# Shaping a minibinder against an Imm33 domain protein

The target was an immunity protein Imm33 domain-containing protein from Ornithinimicrobium, possibly a single domain of it: MELDAARVARIYGSPLHLPDPSEMLGLAQDAREEAWPLNGLRHRPEGGACGWFVWAGEELSADPDFFRPVHVGHLATRCPSVLPYLGLAPGWRFLIAPGYEDVWCDPSLLSPVVRRW

The starting design was a 94-residue minibinder: RSSSSSGFRGFYGHETMFNIVESEALYLQRLLERLQDSGKFREALEELKELYEQFDFLMEEFLESDDEEEVAEILKEMIDVVNKLSRILFSILR

The predicted pose of the binder on its target:
């Protein structure tokens, strides 16, 4: 995993930010290894969360429990294909499926959302 | 009074979900720009433009609201819009 993560970060030009296995990430209920495509995006780490949110398929859900906390260390059994991408820095995204890979940076993920009022 | 938190037991809030949905809309815009060169999306172009206008309006409403129930409903609408965009764009790609 660490060698693969370093390689992915280097290829796409991301700093390497390996999450601690005890940190949490948000995992969509239907996300699992064969539920392609697998999406991920990373916010800044905060409060024991590494910042990752991972979901499967082409749609998001309005269910307030759509993402559930999962330890990074448990992801190896749930979605092993995403592990090489988890070292991408905050602000980075991936979309993967067999024979398909897209990795990019979205700086909007790093901007705090400030509601006016 | 008992009420559900936004997100699983407070793991993430409305602002986090807003940012996820915004990032999805930006990704789909990137995909749309690549498809403009293919000519396959021409029939859907008007609908796609209207959906992005609606999304921008909803983003503004989210940022201007101080009511948590209102922002939850705005997020539901924003998610519906990005899911429609996704369905249209991925149907063009096959």
């Amino acid at each position: 995993m660490e060698l693969d993560a370093a390689r992915v970060a280097r290829i796409y030009g991301s700093p390497l930010h390996l999450p601690d296995p005890s940190e949490m990430l948000g995992l969509a209920q239907d996300a699992r290894e064969e539920a392609w495509p697998l999406n991920g995006l990373r916010h800044r780490p905060e409060g024991g969360a590494c910042g990752w949110f991972v979901w499967a398929g082409e749609e998001l859900s309005a269910d307030p429990d759509f993402f559930r906390p999962v330890h990074v260390g448990h992801l190896a059994t749930r979605c092993p294909s995403v592990l090489p991408y988890l070292g991408l820095a905050p602000g980075w995204r991936f979309l993967i499926a067999p024979g398909y890979e897209d990795v990019w940076c979205d700086p909007s993920l790093l901007s705090p959302v400030v509601r006016r009022w | 009074r008992s009420s559900s938190s936004s997100g699983f037991r407070g793991f993430y809030g409305h602002e986090t979900m807003f940012n996820i949905v915004e990032s999805e809309a930006l990704y789909l815009q990137r995909l749309l720009e690549r498809l403009q060169d293919s000519g396959k999306f021409r029939e859907a172009l008007e609908e796609l433009k209207e959906l992005y206008e609606q999304f921008d309006f909803l983003m503004e409403e989210f940022l201007e609201s101080d009511d948590e129930e209102e922002v939850a409903e705005i997020l539901k609408e924003m998610i519906d819009v990005v899911n429609k965009l996704s369905r249209i764009l991925f149907s063009i790609l096959r």

At the site, the binder's opening loop lay against target F53, F67 and P69. Its first helix ran past target H43, R93 and W104, while its second and third helices met the target loops around L60 and R115.

All structures and binding outcomes here were computed, not measured. Each mutant was compared with the baseline, the best design so far, and every replacement was in the binder.

## 1. V21L and L26N

With V21L and L26N in place, the baseline was predicted to be matched as a binder. Position 21 only grazed target L60 with either side chain. Nearby in the first helix, N26 hydrogen-bonded to target D106 and S108, which leucine had scarcely reached, but binder M17 and I20 lost packing against target L60. The starting design remained the baseline.

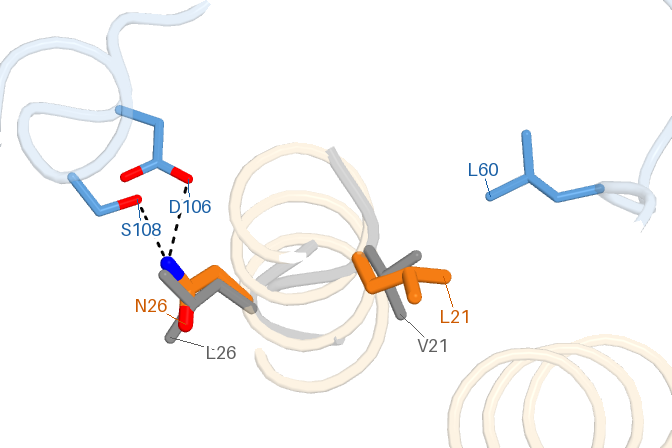
L26N and V21L beside target L60, D106 and S108, with old side chains gray, new ones orange and target residues blue. Here and below, any dashes link polar atoms that lie close in one sampled model; the description keeps to bonds found in a majority of the models.

## 2. Y12T and E69A

Summary for Y12T with E69A: a neutral change in predicted binding, not carried forward. In the opening loop, the smaller threonine still touched target F53 but gave up tyrosine's packing on F67 and its hydrogen bonds to the target backbone. Position 69 had no steady contact either way. The contacts did not explain this tolerance.

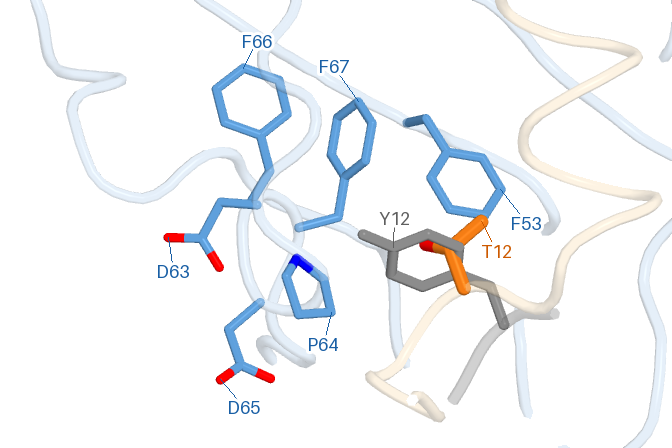
Y12T beside target F53, P64 and F67.

## 3. F18V and L26N

Introduced into the binder, F18V and L26N left predicted affinity about the same and were not retained. Valine packed on target V113 as phenylalanine had, suggesting that this small hydrophobic contact did not require a ring. N26 again hydrogen-bonded to target D106 and S108.

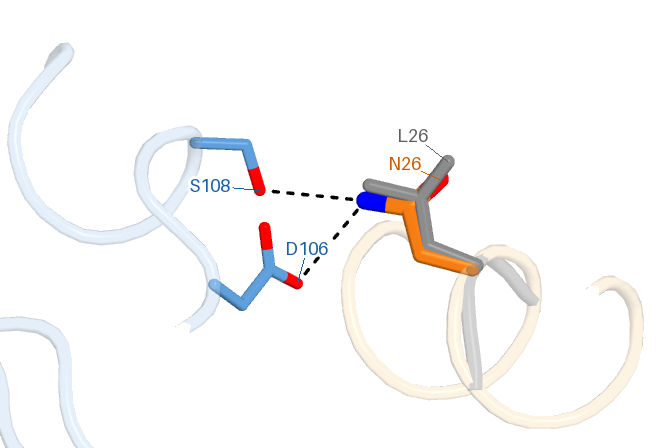
L26N beside target D106 and S108.

## 4. E22K and L26N

Once E22K and L26N were made, the baseline was predicted to be outperformed, and this mutant took its place. Position 22 only brushed target S108 before and after, while N26 formed its two hydrogen bonds. Binder N19 switched its backbone partner from target S108 to S111. L26N had brought no net gain in other pairings, so the charge reversal near acidic target D106 may have mattered, although neither replacement was tested alone.

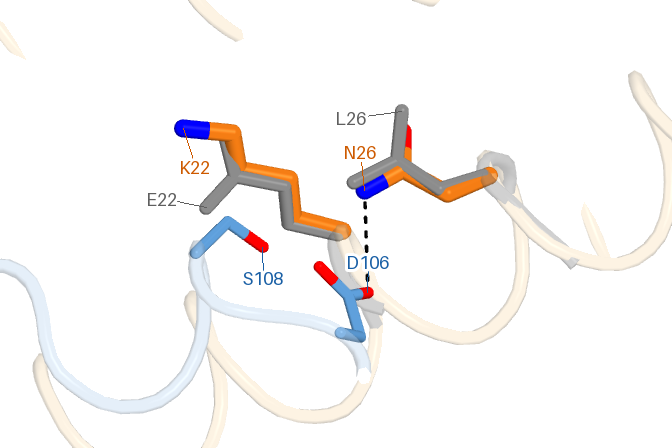
L26N and E22K beside target D106 and S108.

## 5. Y12W and N26E

Summary for Y12W with N26E: a predicted setback, so both were dropped. Tryptophan added packing on target L25, G26 and P69 but lost the hydrogen bond to P64. Glutamate exchanged asparagine's hydrogen bonds for a negative charge close to target D106. Repulsion was a plausible cause, as was the rearrangement of the binder's opening loop.

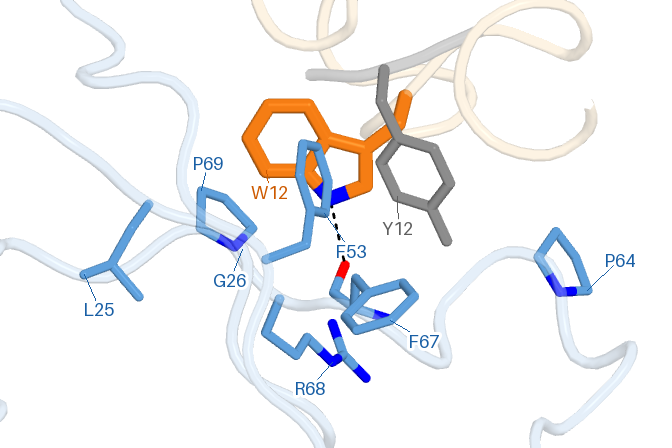
Y12W beside target L25, G26, F53, P64, F67 and P69.

## 6. F62Y and V71T

Introduced together, F62Y and V71T conserved predicted affinity, and the baseline stood. Binder F62 in the second helix and V71 in the third had both packed against target R115. Their more polar successors barely reached it, suggesting that this packing could loosen at little cost.

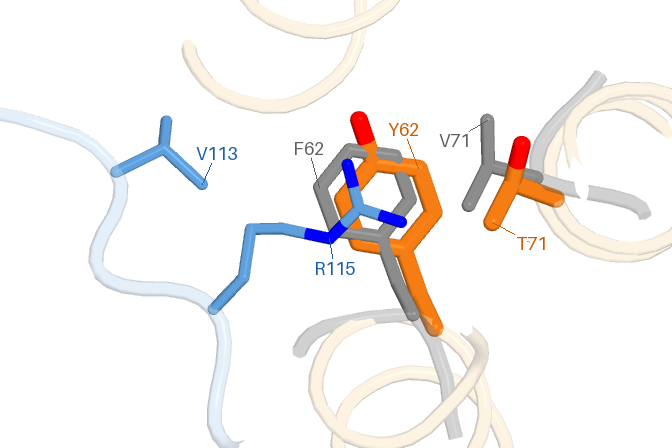
F62Y and V71T beside target V113 and R115.

## 7. G7A and F90Y

With G7A and F90Y, the mutant was expected to equal the baseline and was set aside. Alanine lost glycine's faint contact with target P64 and D65, and binder F8 lost its backbone hydrogen bond to target P64. In the third helix, Y90 rested on target E58 as phenylalanine had, its hydroxyl finding no partner.

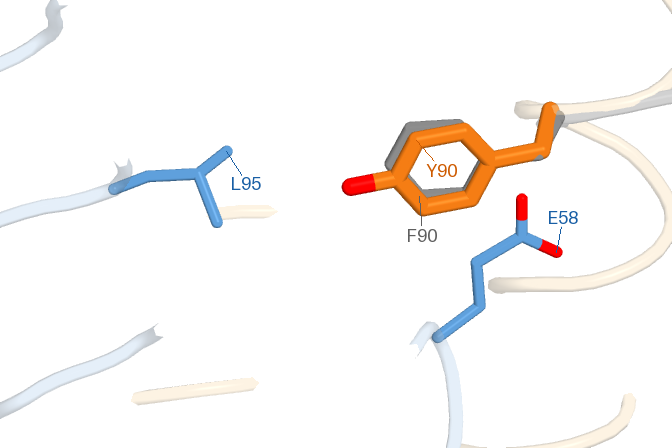
F90Y beside target E58 and L95.

## 8. T16A and F18H

Summary for T16A with F18H: a setback in modelled binding, and neither was kept. Binder T16 had packed on target H43 and F53, whereas alanine only skimmed H43. The more polar H18 scarcely touched target V113. Thinner packing at these two points on the first helix probably explained the loss.

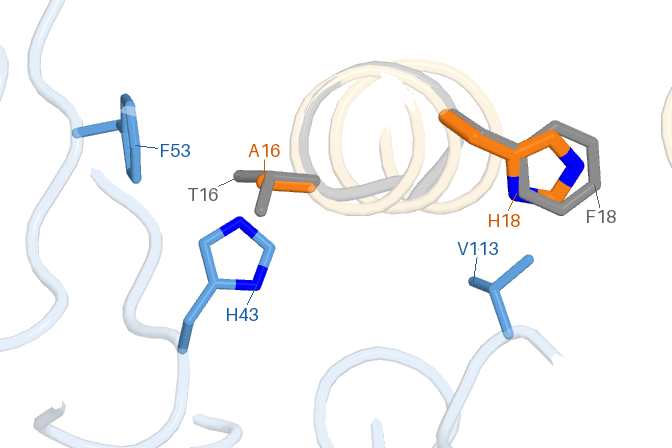
T16A and F18H beside target H43, F53 and V113.

## 9. S23E and I79Q

Introduced into the binder, S23E and I79Q severely compromised predicted affinity and were discarded. The small S23 side chain had hydrogen-bonded to target R93 and D106. Glutamate bonded to target H43 instead, and may have been too long and too acidic for this spot. In the third helix, Q79 gained a hydrogen bond to the backbone of target A62 but lost isoleucine's packing on L60 and A62.

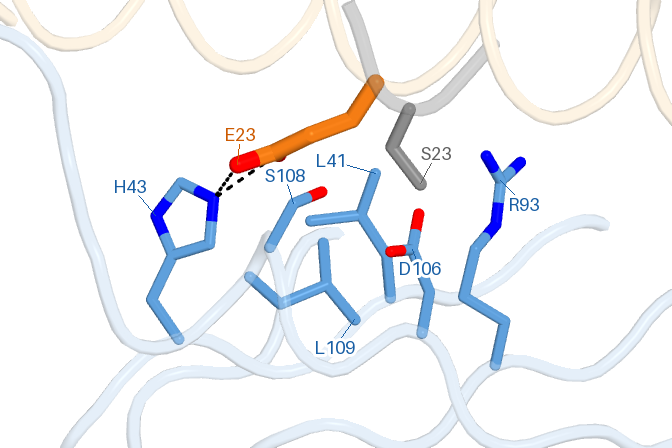
S23E beside target H43, R93, D106 and L109.

## 10. F11Y and F18Y

After F11Y and F18Y, the baseline was predicted to be matched, and it stayed. Y11 kept the ring's broad contact with target M24, L25, G26, A49, F53 and P69, adding a hydrogen bond to the M24 backbone. Y18 still packed on target V113. Both positions apparently had room for a hydroxyl.

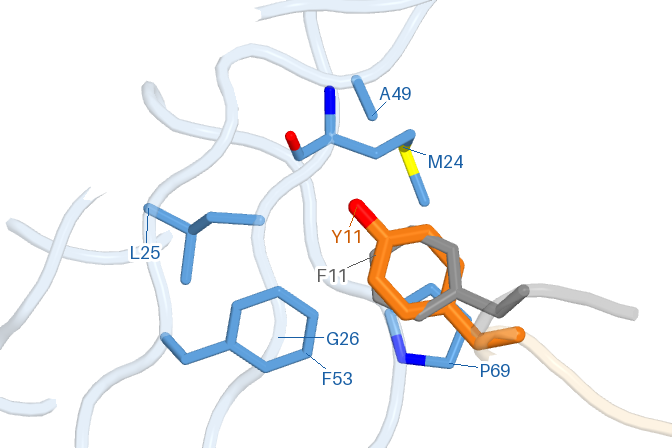
F11Y beside target M24, L25, G26, A49, F53 and P69.

## 11. N19P and R87K

Summary for N19P with R87K: a large predicted setback, leaving the baseline unchanged. Proline packed on target H43 and V113 but could not reproduce asparagine's hydrogen bond to the backbone of target S111. Lacking a backbone NH, it may also have strained the first helix. K87 lost arginine's salt bridge to target E59.

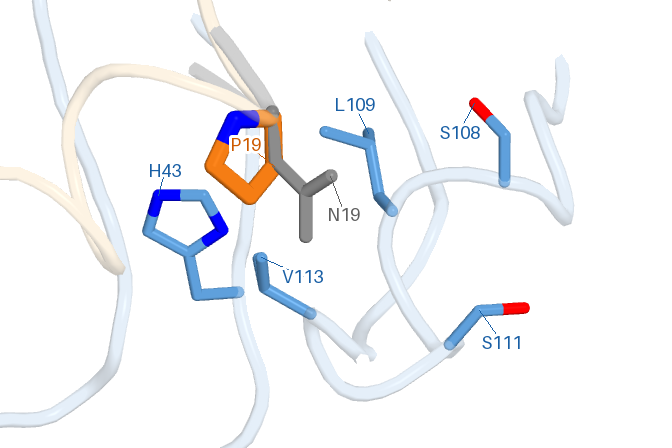
N19P beside target H43, S111 and V113.

## 12. D66Y and R87S

Introduced together, D66Y and R87S gave an essentially unchanged predicted affinity and were not adopted. Loop residue D66 had only grazed target R115, while tyrosine packed on target W117. S87 abandoned the salt bridge to target E59. Unless the new packing compensated, that bridge was dispensable, which pointed to proline as the likelier problem in the previous mutant.

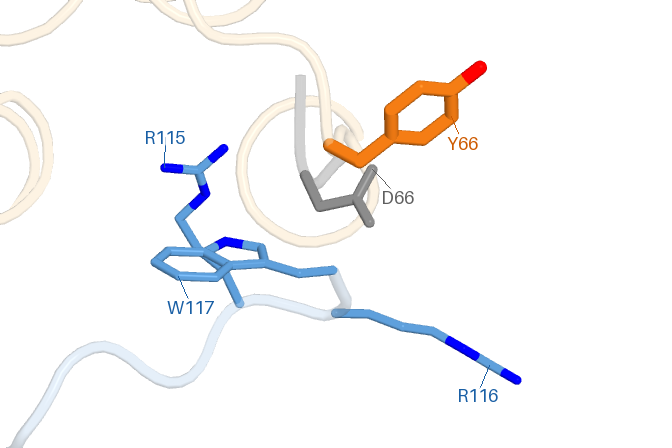
D66Y beside target R115, R116 and W117.

## 13. F18I and F62W

With F18I and F62W, the baseline was predicted to remain the better binder and was kept. Isoleucine made little contact with target V113. The larger W62 spread from target R115 onto V113 and V114, while binder E15 lost its packing on target V113 and its salt bridge to R115. The indole may have displaced more useful contacts than it supplied.

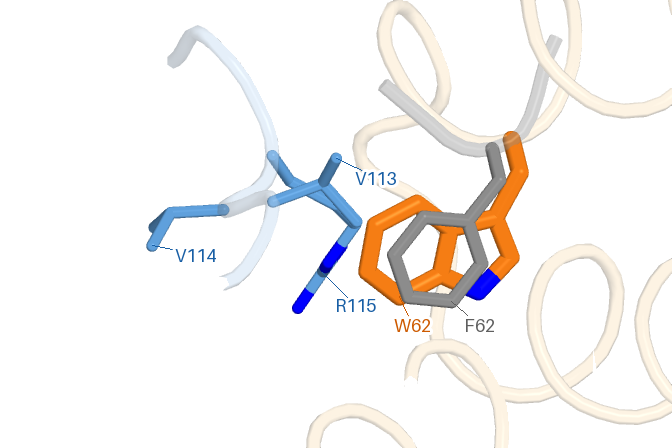
F62W beside target V113, V114 and R115.

## 14. S23L and E68D

Summary for S23L with E68D: a predicted setback, and both were dropped. D68 preserved the salt bridge to target R115. Leucine packed against target D106 but lost serine's side-chain hydrogen bonds to it and to R93, and binder N26 lost its bond to target S108. Together with the glutamate mutant, this suggested that position 23 needed a small polar residue.

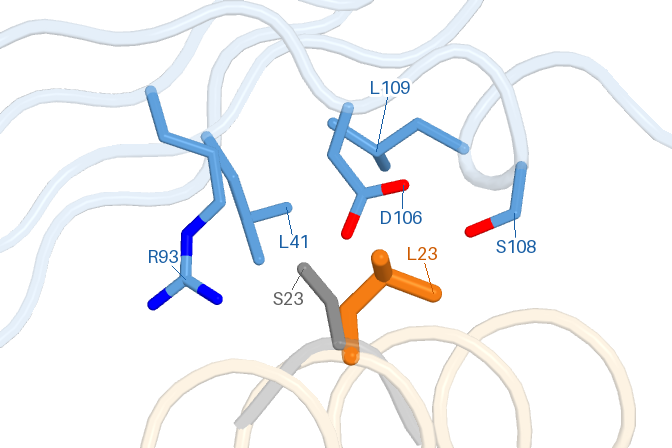
S23L beside target R93, D106, S108 and L109.

## 15. E15R and F62L

Introduced into the binder, E15R and F62L compromised predicted affinity and were not retained. Reversing the charge at position 15 removed the salt bridge to target R115. Both new side chains lost contact with that arginine and packed on target W117. The lost charge pairing, also seen in the F62W mutant, was a plausible cause.

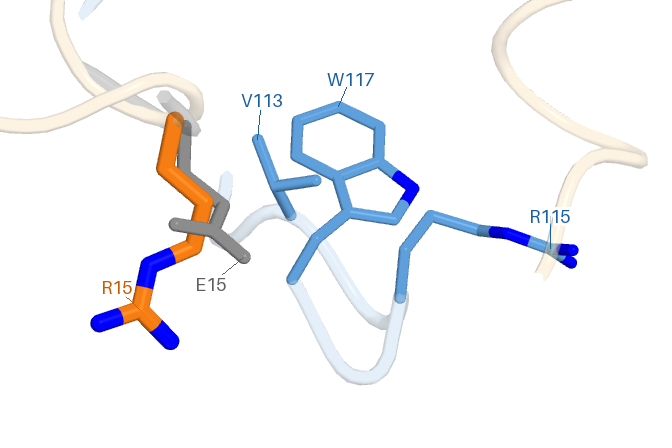
E15R beside target V113, R115 and W117.

## 16. Y27K and E64A

Once Y27K and E64A were made, the baseline was predicted to be surpassed, and the mutant replaced it. Tyrosine had packed on target L95 and W104. Lysine packed on W104 and R93, despite sharing the latter's positive charge. A64 lightly touched target R116, where glutamate had held no steady contact, and binder N19 gained a hydrogen bond to target H43. These contacts did not clearly explain the gain or assign it to either replacement.

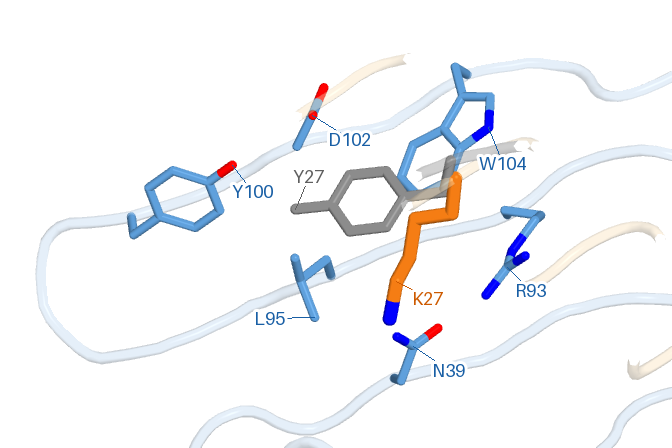
Y27K beside target R93, L95 and W104.

## 17. S6R and R34K

Summary for S6R with R34K: a neutral change in predicted binding, so the baseline stood. Position 6 barely met target P64 with either residue. In the first helix, K34 kept arginine's salt bridge to target D102, suggesting that either positive side chain could serve.

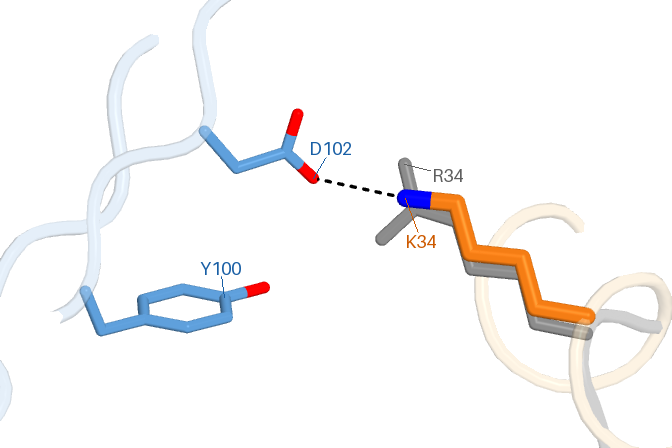
R34K beside target Y100 and D102.

## 18. R9F and E15D

Introduced together, R9F and E15D conserved predicted affinity and were not carried forward. Position 9 had no steady target contact before or after, although neighbouring F8 lost its packing. The shorter D15 kept both the contact with target V113 and the salt bridge to R115, consistent with charge mattering more than length.

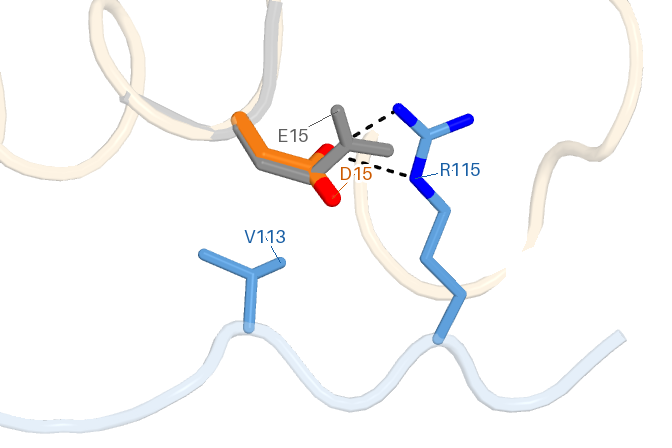
E15D beside target V113 and R115.

## What the target wants from a binder

The best design was mutant 16, carrying E22K, L26N, Y27K and E64A. Its interface was modelled with confidence, and it was predicted to bind far better than the starting design.

Its sequence was: RSSSSSGFRGFYGHETMFNIVKSEANKLQRLLERLQDSGKFREALEELKELYEQFDFLMEEFLASDDEEEVAEILKEMIDVVNKLSRILFSILR

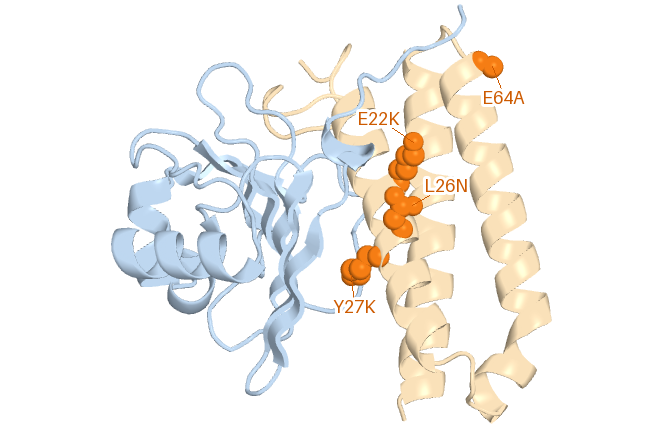
The final complex, with the target pale blue, the binder pale orange and side chains that differ from the start as orange spheres.

The predictions favored an interface built on the binder's opening loop and first helix. An aromatic ring at position 11 covered the patch around target F53, supported by binder Y12, T16 and I20, although position 12 tolerated threonine. Along the helix, they favored small or amide side chains able to hydrogen-bond: binder N19 to target H43 and S111, S23 to target R93 and D106, and N26 to target D106 and S108.

Charge pairs flanked this centre, with acidic binder positions 15 and 68 facing target R115, E24 facing target R93, and basic positions 30 and 34 facing target D102. Binder F62 and hydrophobic I79 packed against the target's loops. K22, K27 and A64 belonged to favored pairs, but their individual roles remained unresolved.

Since replacements always came in pairs, the cautions were inferences. The predictions argued most strongly against proline at binder position 19 and larger side chains at 23. They also disfavored an acid at 26, a positive charge at 15, tryptophan at 62, and thinner packing at 16 and 18 together.